# Fitting a nanobody to an acidic surface with exposed hydrophobic groups

A surface that mixes carboxylates with exposed hydrophobic side chains poses two problems for a binder. The greasy groups need close-fitting cover, while the nearby acids need polar partners or continued access to water. The target here, a bacterial large polyvalent protein-associated domain-containing protein (possibly a single domain of it), presented such a site across its helices and loops.

Target sequence: MVLEELLKHDETFRYQLLSRMVEDCNYYLGYGNRNTRDLWANDEWEQIEIMQALYESFPPEKKPEWLTPDDILGYGERMLTPLGEI

The binder was a nanobody of 121 residues, numbered sequentially rather than by an antibody scheme.

Starting design: QVQLVESGGGLVQAGGSLRLSCTASGYVSNIEGMAWYRQAPGKERELVAAIFASGFTLYADSVKGRFTISRDNTKNTVSLQMDSLKPEDTAVYYCNAAVRLPDSRRNEHFWGQGTQVTVSS

Structure prediction before any mutation:
Amino acid sequence: MVLEELLKHDETFRYQLLSRMVEDCNYYLGYGNRNTRDLWANDEWEQIEIMQALYESFPPEKKPEWLTPDDILGYGERMLTPLGEI
Amino acid sequence: QVQLVESGGGLVQAGGSLRLSCTASGYVSNIEGMAWYRQAPGKERELVAAIFASGFTLYADSVKGRFTISRDNTKNTVSLQMDSLKPEDTAVYYCNAAVRLPDSRRNEHFWGQGTQVTVSS
């Protein structure tokens, strides 16, 4: 639902949102101490899913030069690690 | 509340294969994703593979090309096909479901009991 609405925005909006969400991930994994309130989506799973969808919404020649699919996968691997024990 | 039941663990020789299965029951209409984690003795639990409701999949670097996560949408079942197994894959494997509960701003996480996978050299 939210994702479908986000993808209807123009390229400038989607590019800026993707950039913001990547910076949010960097902060979350660093000085943000894994606080989900610092993520645009307020949730790790939703953050990664939206970032992936935004990235794939660009044709190859318009994808951000500073971001690769492997980068998004790396954010996912690090961010989806649970903090709680069994 | 969601209940998760894992199956498919066991002992296998290096180079072999196993298929893990995890079936979710209870409040399953709002599962946003399911994943496999593993924990070896004395180590922290680590993500192995995840599958999102959208079908997007994600793998730890250590298992790329050898493991495949898949989901049966009609049964709320996630499977992990593990090929080319190595001794370092030995661990308890846990199924996890990320569920959006009505009053929550974040996903809640539910865990299975774990299933042992042992890979002998």
């Amino acid at each position: 639902m939210v994702l479908e609405e986000l993808l209807k925005h123009d390229e400038t909006f989607r590019y800026q949102l993707l950039s913001r969400m990547v910076e949010d991930c960097n902060y979350y994994l660093g000085y943000g101490n894994r606080n989900t309130r610092d993520l645009w989506a307020n949730d790790e799973w939703e953050q990664i899913e939206i970032m992936q969808a935004l990235y794939e919404s660009f044709p190859p020649e318009k994808k951000p030069e500073w971001l690769t699919p492997d980068d998004i996968l790396g954010y996912g691997e690090r961010m989806l690690t649970p903090l709680g024990e069994i | 509340q969601v209940q998760l039941v894992e199956s498919g663990g066991g002992l296998v020789q290096a180079g072999g294969s196993l298929r893990l299965s995890c079936t979710a029951s209870g409040y399953v209409s709002n599962i946003e994703g399911m994943a496999w984690y593993r924990q070896a003795p004395g180590k922290e639990r680590e993500l192995v593979a995840a599958i999102f409701a959208s079908g997007f999949t994600l793998y730890a670097d250590s298992v790329k090309g050898r493991f495949t996560i898949s989901r049966d949408n009609t049964k709320n079942t996630v499977s992990l096909q593990m090929d080319s197994l190595k001794p370092e894959d030995t661990a308890v494997y846990y199924c996890n479901a990320a569920v959006r509960l009505p009053d929550s701003r974040r996903n809640e996480h539910f865990w299975g009991q774990g299933t042992q996978v042992t890979v002998s050299s």

All structures and binding effects described here were computed, and experiments might show something different.

Each variant was built on the current lead, initially the starting design, and compared with it. Target residues are always labelled as such; all others belong to the nanobody.

## F52N+N107M

Combining F52N in CDR2 with N107M in CDR3 gave a poorer predicted binder. F52 had packed against target W45, I48 and E49, whereas asparagine kept only the tryptophan. N107 had hydrogen-bonded to target D43, while methionine, whose side chain cannot donate such a bond, lay against target E44 and L80. The whole pose shifted, and either change could have been responsible. The starting design remained the lead.

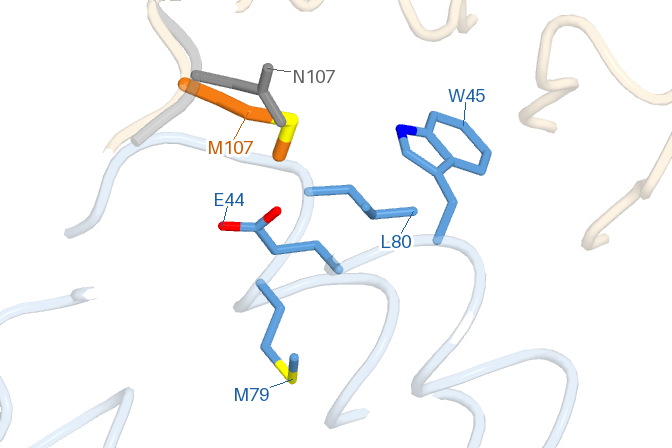
N107M near target E44, W45, M79 and L80, with the old binder laid onto the new pose; in close-ups the old side chain is gray, the new one orange and target residues blue. The close-ups each come from a single predicted structure, whose polar contacts are dashed; the text counts only contacts that most of the models share.

## R105M+R106W

With R105M+R106W in CDR3, predicted affinity was lower. R105 had only grazed target N42, and methionine found no steady partner. R106 had hydrogen-bonded to target T36 and rested against it, but tryptophan merely brushed target T36 and N42. Losing that bond, or positive charge beside an acidic surface, plausibly explained the decline. Neither change was kept.

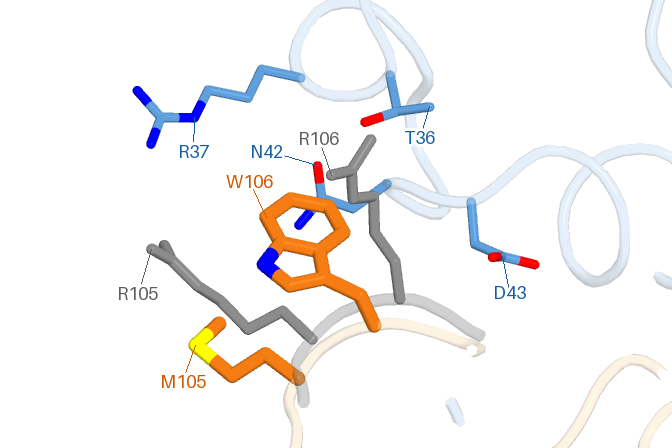
R105M+R106W with target T36, R37, N42 and D43.

## S54Y

The CDR2 change S54Y left predicted affinity essentially unchanged. Serine had hydrogen-bonded to target E49 through both its backbone and its side chain. Tyrosine exchanged these bonds for packing against target M1 and E49, apparently an even trade, and the lead retained serine.

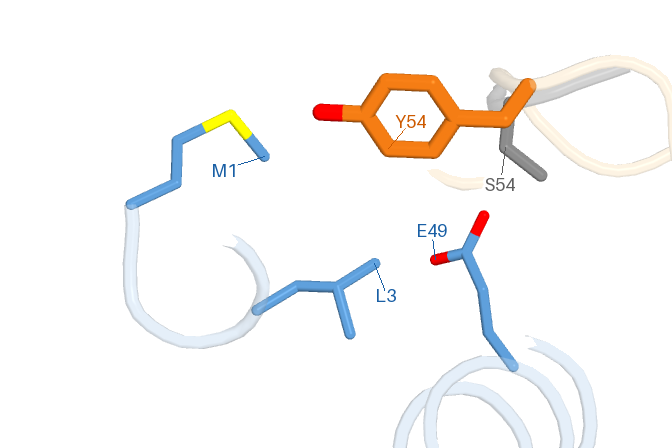
S54Y beside target M1, L3 and E49.

## F52I+L58Y

The CDR2 pair F52I+L58Y was predicted to bind far worse. In the lead, F52 covered the area around target W45, and L58 lay against target L73, G76 and E77. The variant had no reliable pose, so its contacts could not be read. Branched isoleucine may have replaced a flat ring badly, or tyrosine may have been too bulky for the leucine's place. The pair was discarded.

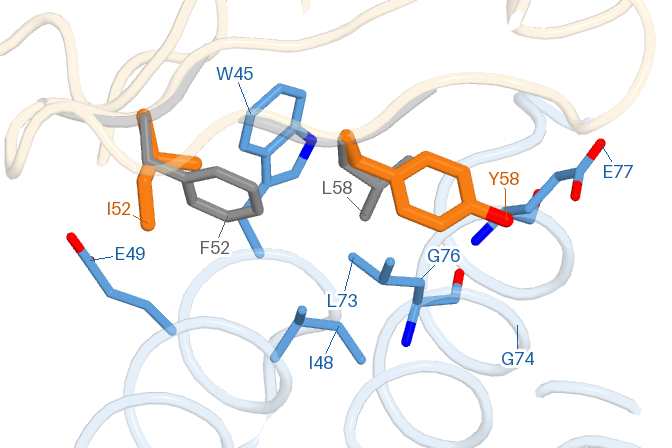
F52I+L58Y laid onto the earlier design's pose, with target W45, I48, E49, L73, G76 and E77.

## F52H

On its own, F52H made the modelled interaction much weaker. No trustworthy pose emerged to show what became of the packing on target W45, I48 and E49. Histidine is aromatic but smaller and more polar than phenylalanine, which suggested that this spot needed a broad hydrophobic face and not just any ring. F52 stayed.

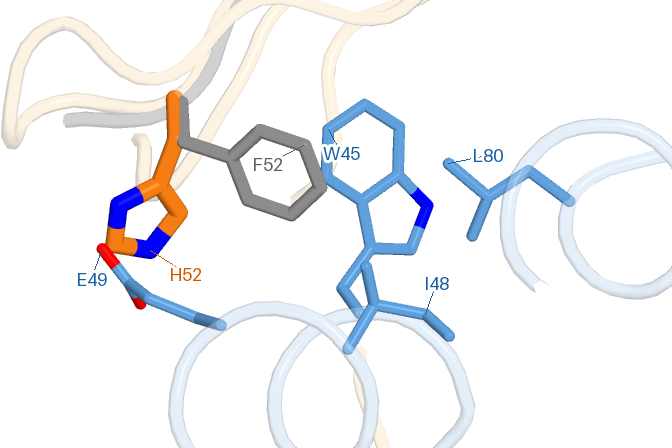
F52H laid onto the earlier design's pose, with target W45, I48, E49 and L80.

## H109L

H109L, in CDR3, produced a better predicted binder. Histidine had packed on target W45, yet leucine scarcely reached it, and framework R45 lost its contact with target I86. These contacts did not explain the gain. Removing a polar ring from a hydrophobic neighbourhood might have helped, as might an effect on loop shape. The variant became the current lead.

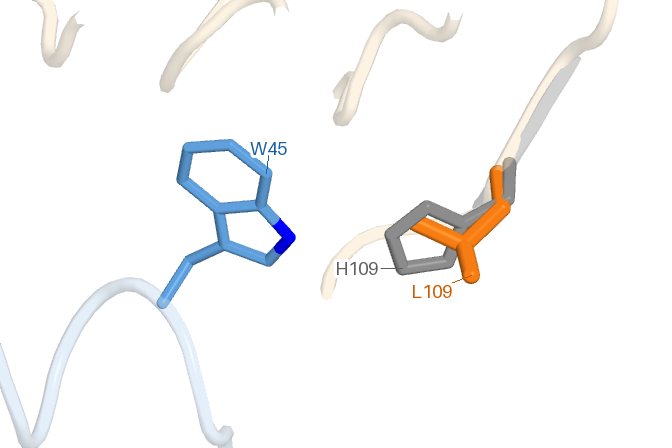
H109L next to target W45.

## E32R

Predicted affinity was higher with E32R in CDR1. The glutamate had sat close to target E49, placing negative charges together. Arginine instead formed salt bridges with target E46 and E49, its long side chain and guanidinium group being well suited to neighbouring carboxylates. N107 also gained a hydrogen bond to target E46, and L58 packed on target E77. Turning repulsion into attraction was the likely benefit, and the lead now carried H109L+E32R.

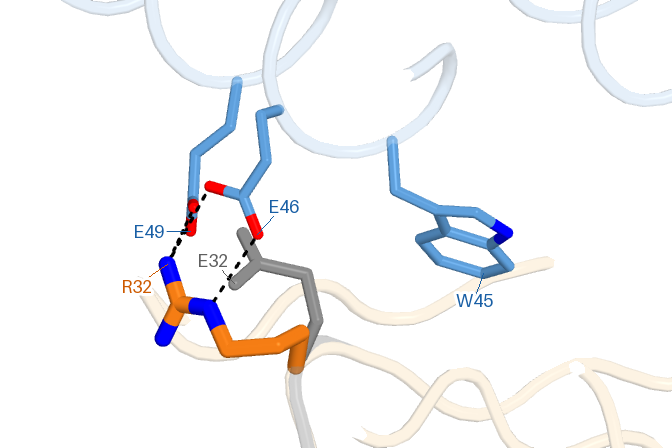
E32R with target W45, E46 and E49.

## R106L

The modelled interaction got weaker with R106L. Arginine's hydrogen bond and packing with target T36 disappeared, leaving leucine in glancing contact with target N42. Next door, N107 lost its backbone hydrogen bond to target D43. This single change suggested that R106 helped hold CDR3 against a polar patch, a job for which a hydrocarbon side chain is poorly equipped. Arginine was retained.

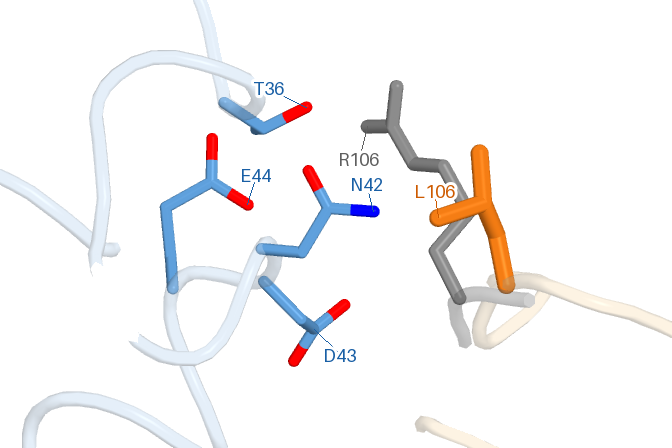
R106L among target T36, N42, D43 and E44.

## A53E+V99I

A53E in CDR2 together with V99I in CDR3 was predicted to bind about as well as the lead. Position 53 kept its backbone hydrogen bond to target E49, although glutamate brought a like charge near that residue. Neither valine nor isoleucine at 99 touched the target steadily. R100 lost its salt bridge with target E46, with no evident net cost. The lead was unchanged.

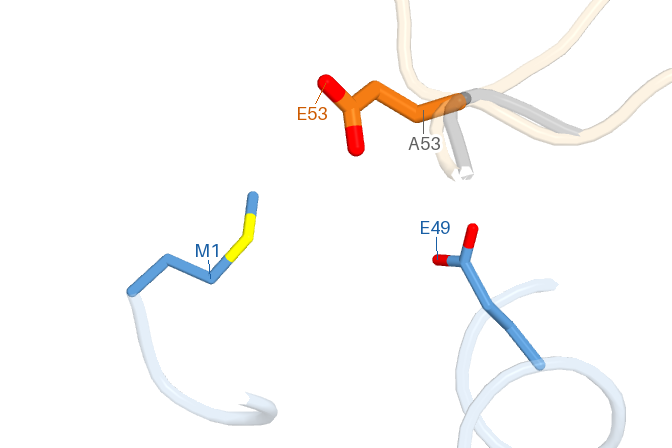
A53E near target M1 and E49.

## G33V

G33V, in CDR1, lowered predicted affinity sharply. Glycine had lain just within reach of target W45, and valine packed against it. However, A35 lost its own contact with that ring, and S54 lost its backbone hydrogen bond and packing with target E49. The added bulk probably acted as a wedge, making a local contact while displacing others. Glycine remained.

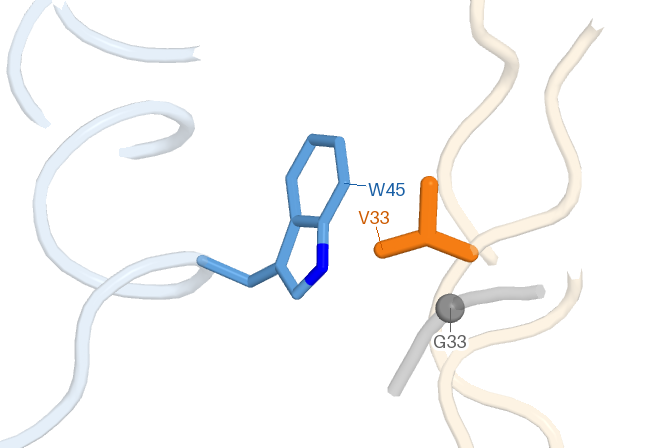
G33V against target W45.

## F52E+T57N

A much poorer predicted binder came from the CDR2 changes F52E+T57N. In this lead, F52 contacted target W45, I48, E49 and L80, while T57 only skimmed target L73. The variant could not be placed with confidence. Putting a carboxylate on a hydrophobic patch bordered by acids was the likelier problem, though T57N was never tested alone. Both were dropped.

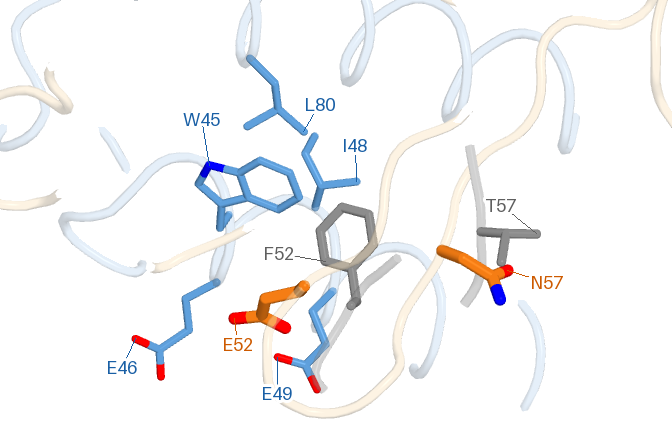
F52E+T57N with target W45, E46, I48, E49 and L80.

## A53E+Y59H

When A53E was paired with Y59H, also in CDR2, the modelled interaction got stronger. E53 again kept the backbone hydrogen bond to target E49 despite their like charges, and neither residue at 59 made steady target contact. Farther away, R105 gained a backbone hydrogen bond to target N42 and R106 packed on target D43, while R100 lost its salt bridge with target E46.

The contacts at the changed positions offered no explanation, so the effect may have been indirect. Because A53E+V99I had been neutral, it was tempting to credit Y59H, but no variant isolated it. Both changes joined H109L+E32R in the current lead.

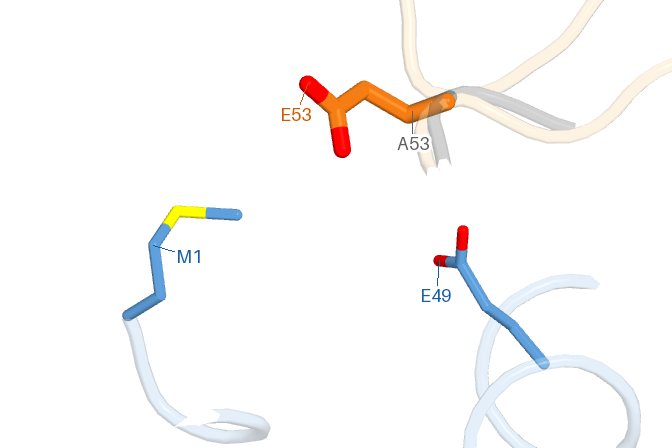
A53E alongside target M1 and E49.

## L58T+R106H

Predicted affinity was far lower for L58T+R106H. Leucine had spanned target L73, G76 and E77, whereas the shorter, more polar threonine hardly reached target L73. Histidine gave up arginine's contacts with target T36 and D43 and hydrogen-bonded to target N42 instead. The backbone bonds from E53 to target E49 and from R105 to target N42 also vanished. Both CDR2 and CDR3 were disturbed, so the blame could not be divided, and the lead stood.

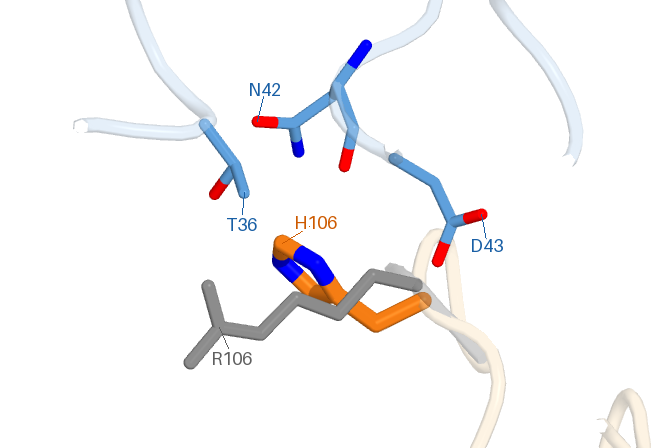
R106H with target T36, N42 and D43.

## A98G+L101E

The CDR3 variant A98G+L101E was predicted to bind much worse. The methyl group of A98 had rested on target W45, and glycine left only a faint contact. Position 101 had no steady partner before or after. Elsewhere, L58 lost its packing on target E77, and R105 its backbone bond to target N42. Lost cover for the tryptophan, a more flexible loop and extra negative charge were all possible causes. Neither change went forward.

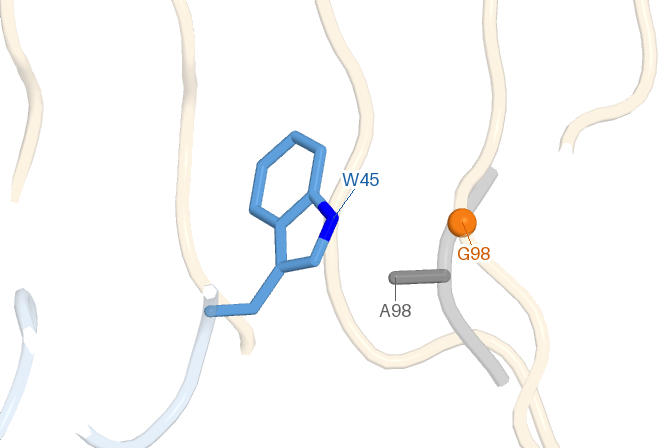
A98G beside target W45.

## A50D+N107S

With A50D in CDR2 and N107S in CDR3, the modelled interaction became far weaker. Aspartate still touched target W45, but pressed a charged group where a methyl had been, which usually carries a heavy cost in lost hydration. Serine preserved asparagine's hydrogen bonds to target D43 but not the packing there or the bond to target E46. A35 also came away from target W45, and F56 from target L73. Aspartate seemed the stronger suspect, although the pairing left this open. The variant was set aside.

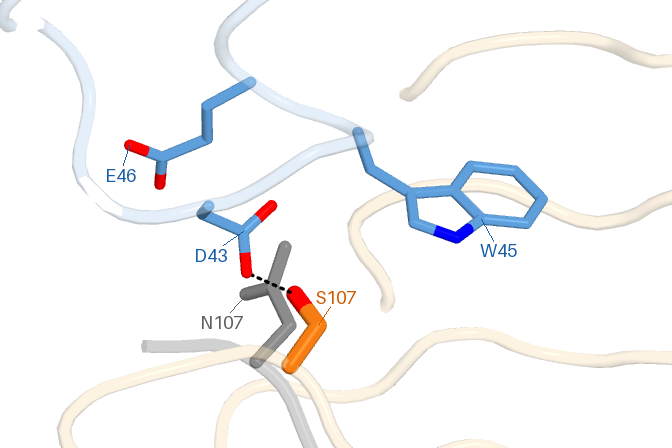
N107S near target D43, W45 and E46.

## R32F

R32F gave a poorer predicted binder. Phenylalanine packed against target W45, E46 and E49 but could not reproduce arginine's salt bridges with those glutamates. R100 regained its salt bridge to target E46, evidently without making up the difference. Since arginine had now outperformed both an acid and an aromatic ring, positive charge appeared to be what this position rewarded. R32 was kept.

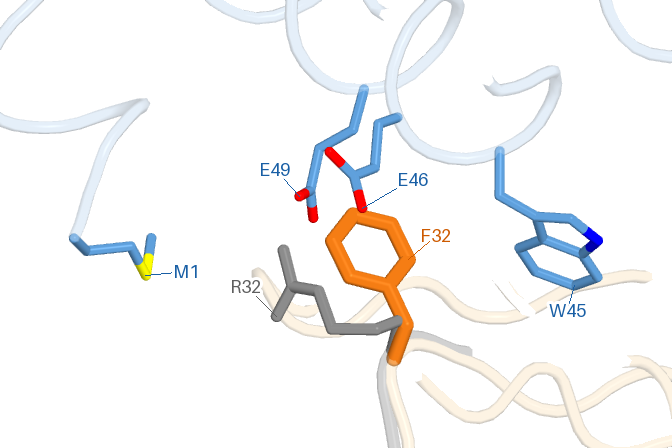
R32F with target M1, W45, E46 and E49.

## E53K

Reversing a charge with E53K made predicted affinity lower. Lysine removed the like-charge pairing with target E49, but formed no salt bridge and only brushed target M1 and E49. The backbone hydrogen bond that both alanine and glutamate had made to target E49 was lost, as was the bond from N107 to target E46. Backbone placement may therefore have mattered more than charge here. The lead kept E53.

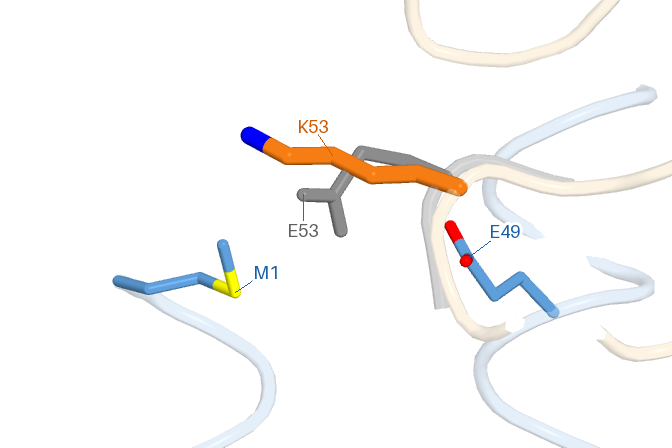
E53K by target M1 and E49.

## R100N

R100N, in CDR3, made no appreciable difference to predicted binding. By this stage arginine only grazed target E46, and asparagine had no steady contact at all. R105 also lost its backbone bond to target N42. With R32 already pairing with target E46, R100 was probably dispensable, but the change offered no advantage and was not adopted.

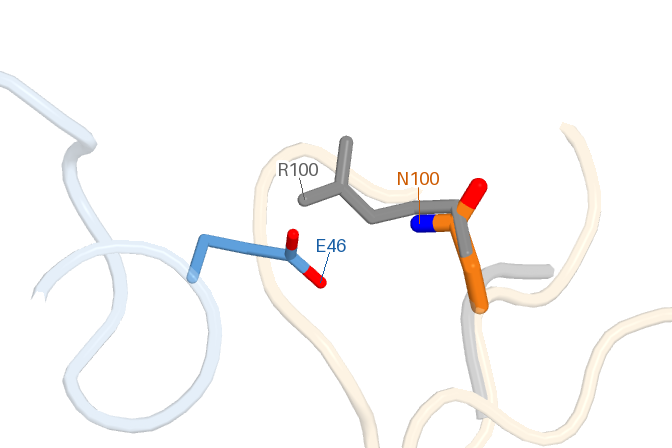
R100N near target E46.

## F52H in the current lead

Tried again in this background, F52H was predicted to bind far worse. As before, a phenylalanine packed on target W45, I48 and E49 gave way to a variant with no dependable pose. The changes accumulated elsewhere apparently could not compensate for a more polar ring, and F52 was retained.

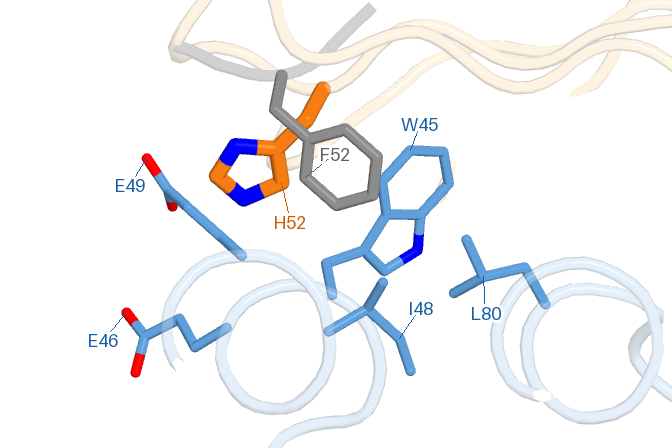
F52H laid onto the earlier design's pose, with target W45, E46, I48, E49 and L80.

## The final design

The best design overall carried E32R+A53E+Y59H+H109L. It was a far better predicted binder than the starting design, and its interface was modelled with confidence.

Final sequence: QVQLVESGGGLVQAGGSLRLSCTASGYVSNIRGMAWYRQAPGKERELVAAIFESGFTLHADSVKGRFTISRDNTKNTVSLQMDSLKPEDTAVYYCNAAVRLPDSRRNELFWGQGTQVTVSS

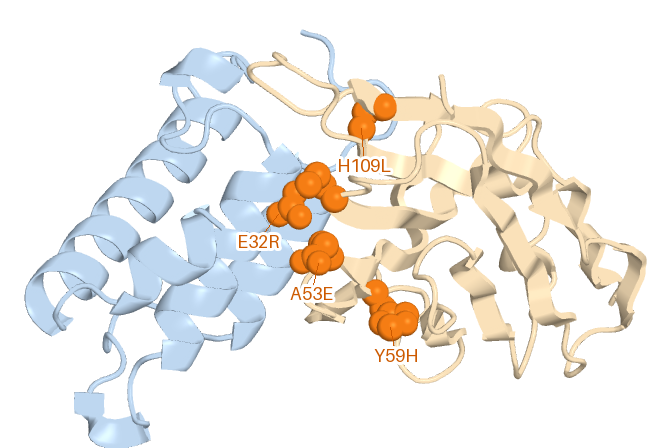
The whole final complex, with the target pale blue, the binder pale orange and side chains that differ from the start shown as orange spheres.

## What this target wants from a binder

The predictions favored a snug, nonpolar cover for target W45, made from F52 and the small side chains of A35, A50 and A98, with G33 leaving room. Every variant that replaced F52 fared worse. L58 and F56 extended the packing to target L73, while framework Y37 and W111 met the loop around target P82, though of these only L58 was varied, and never alone.

Around this core, the models preferred specific polar partners: arginine at 32 for target E46 and E49, arginine at 106 for target T36, and asparagine at 107 for target D43, the last supported only by paired changes. Position 53 seemed to need its backbone bond to target E49 more than a complementary charge. Leucine at 109 and the E53/H59 pair were favored for unclear reasons, while positions 54 and 100 tolerated the substitutions tried.

The predictions argued against bulk at 33, polar or charged groups in the tryptophan's cover, and hydrophobic replacements for the arginines at 32 and 106. They favored positive charge where it could actually reach a carboxylate without disturbing the surrounding hydrogen bonds.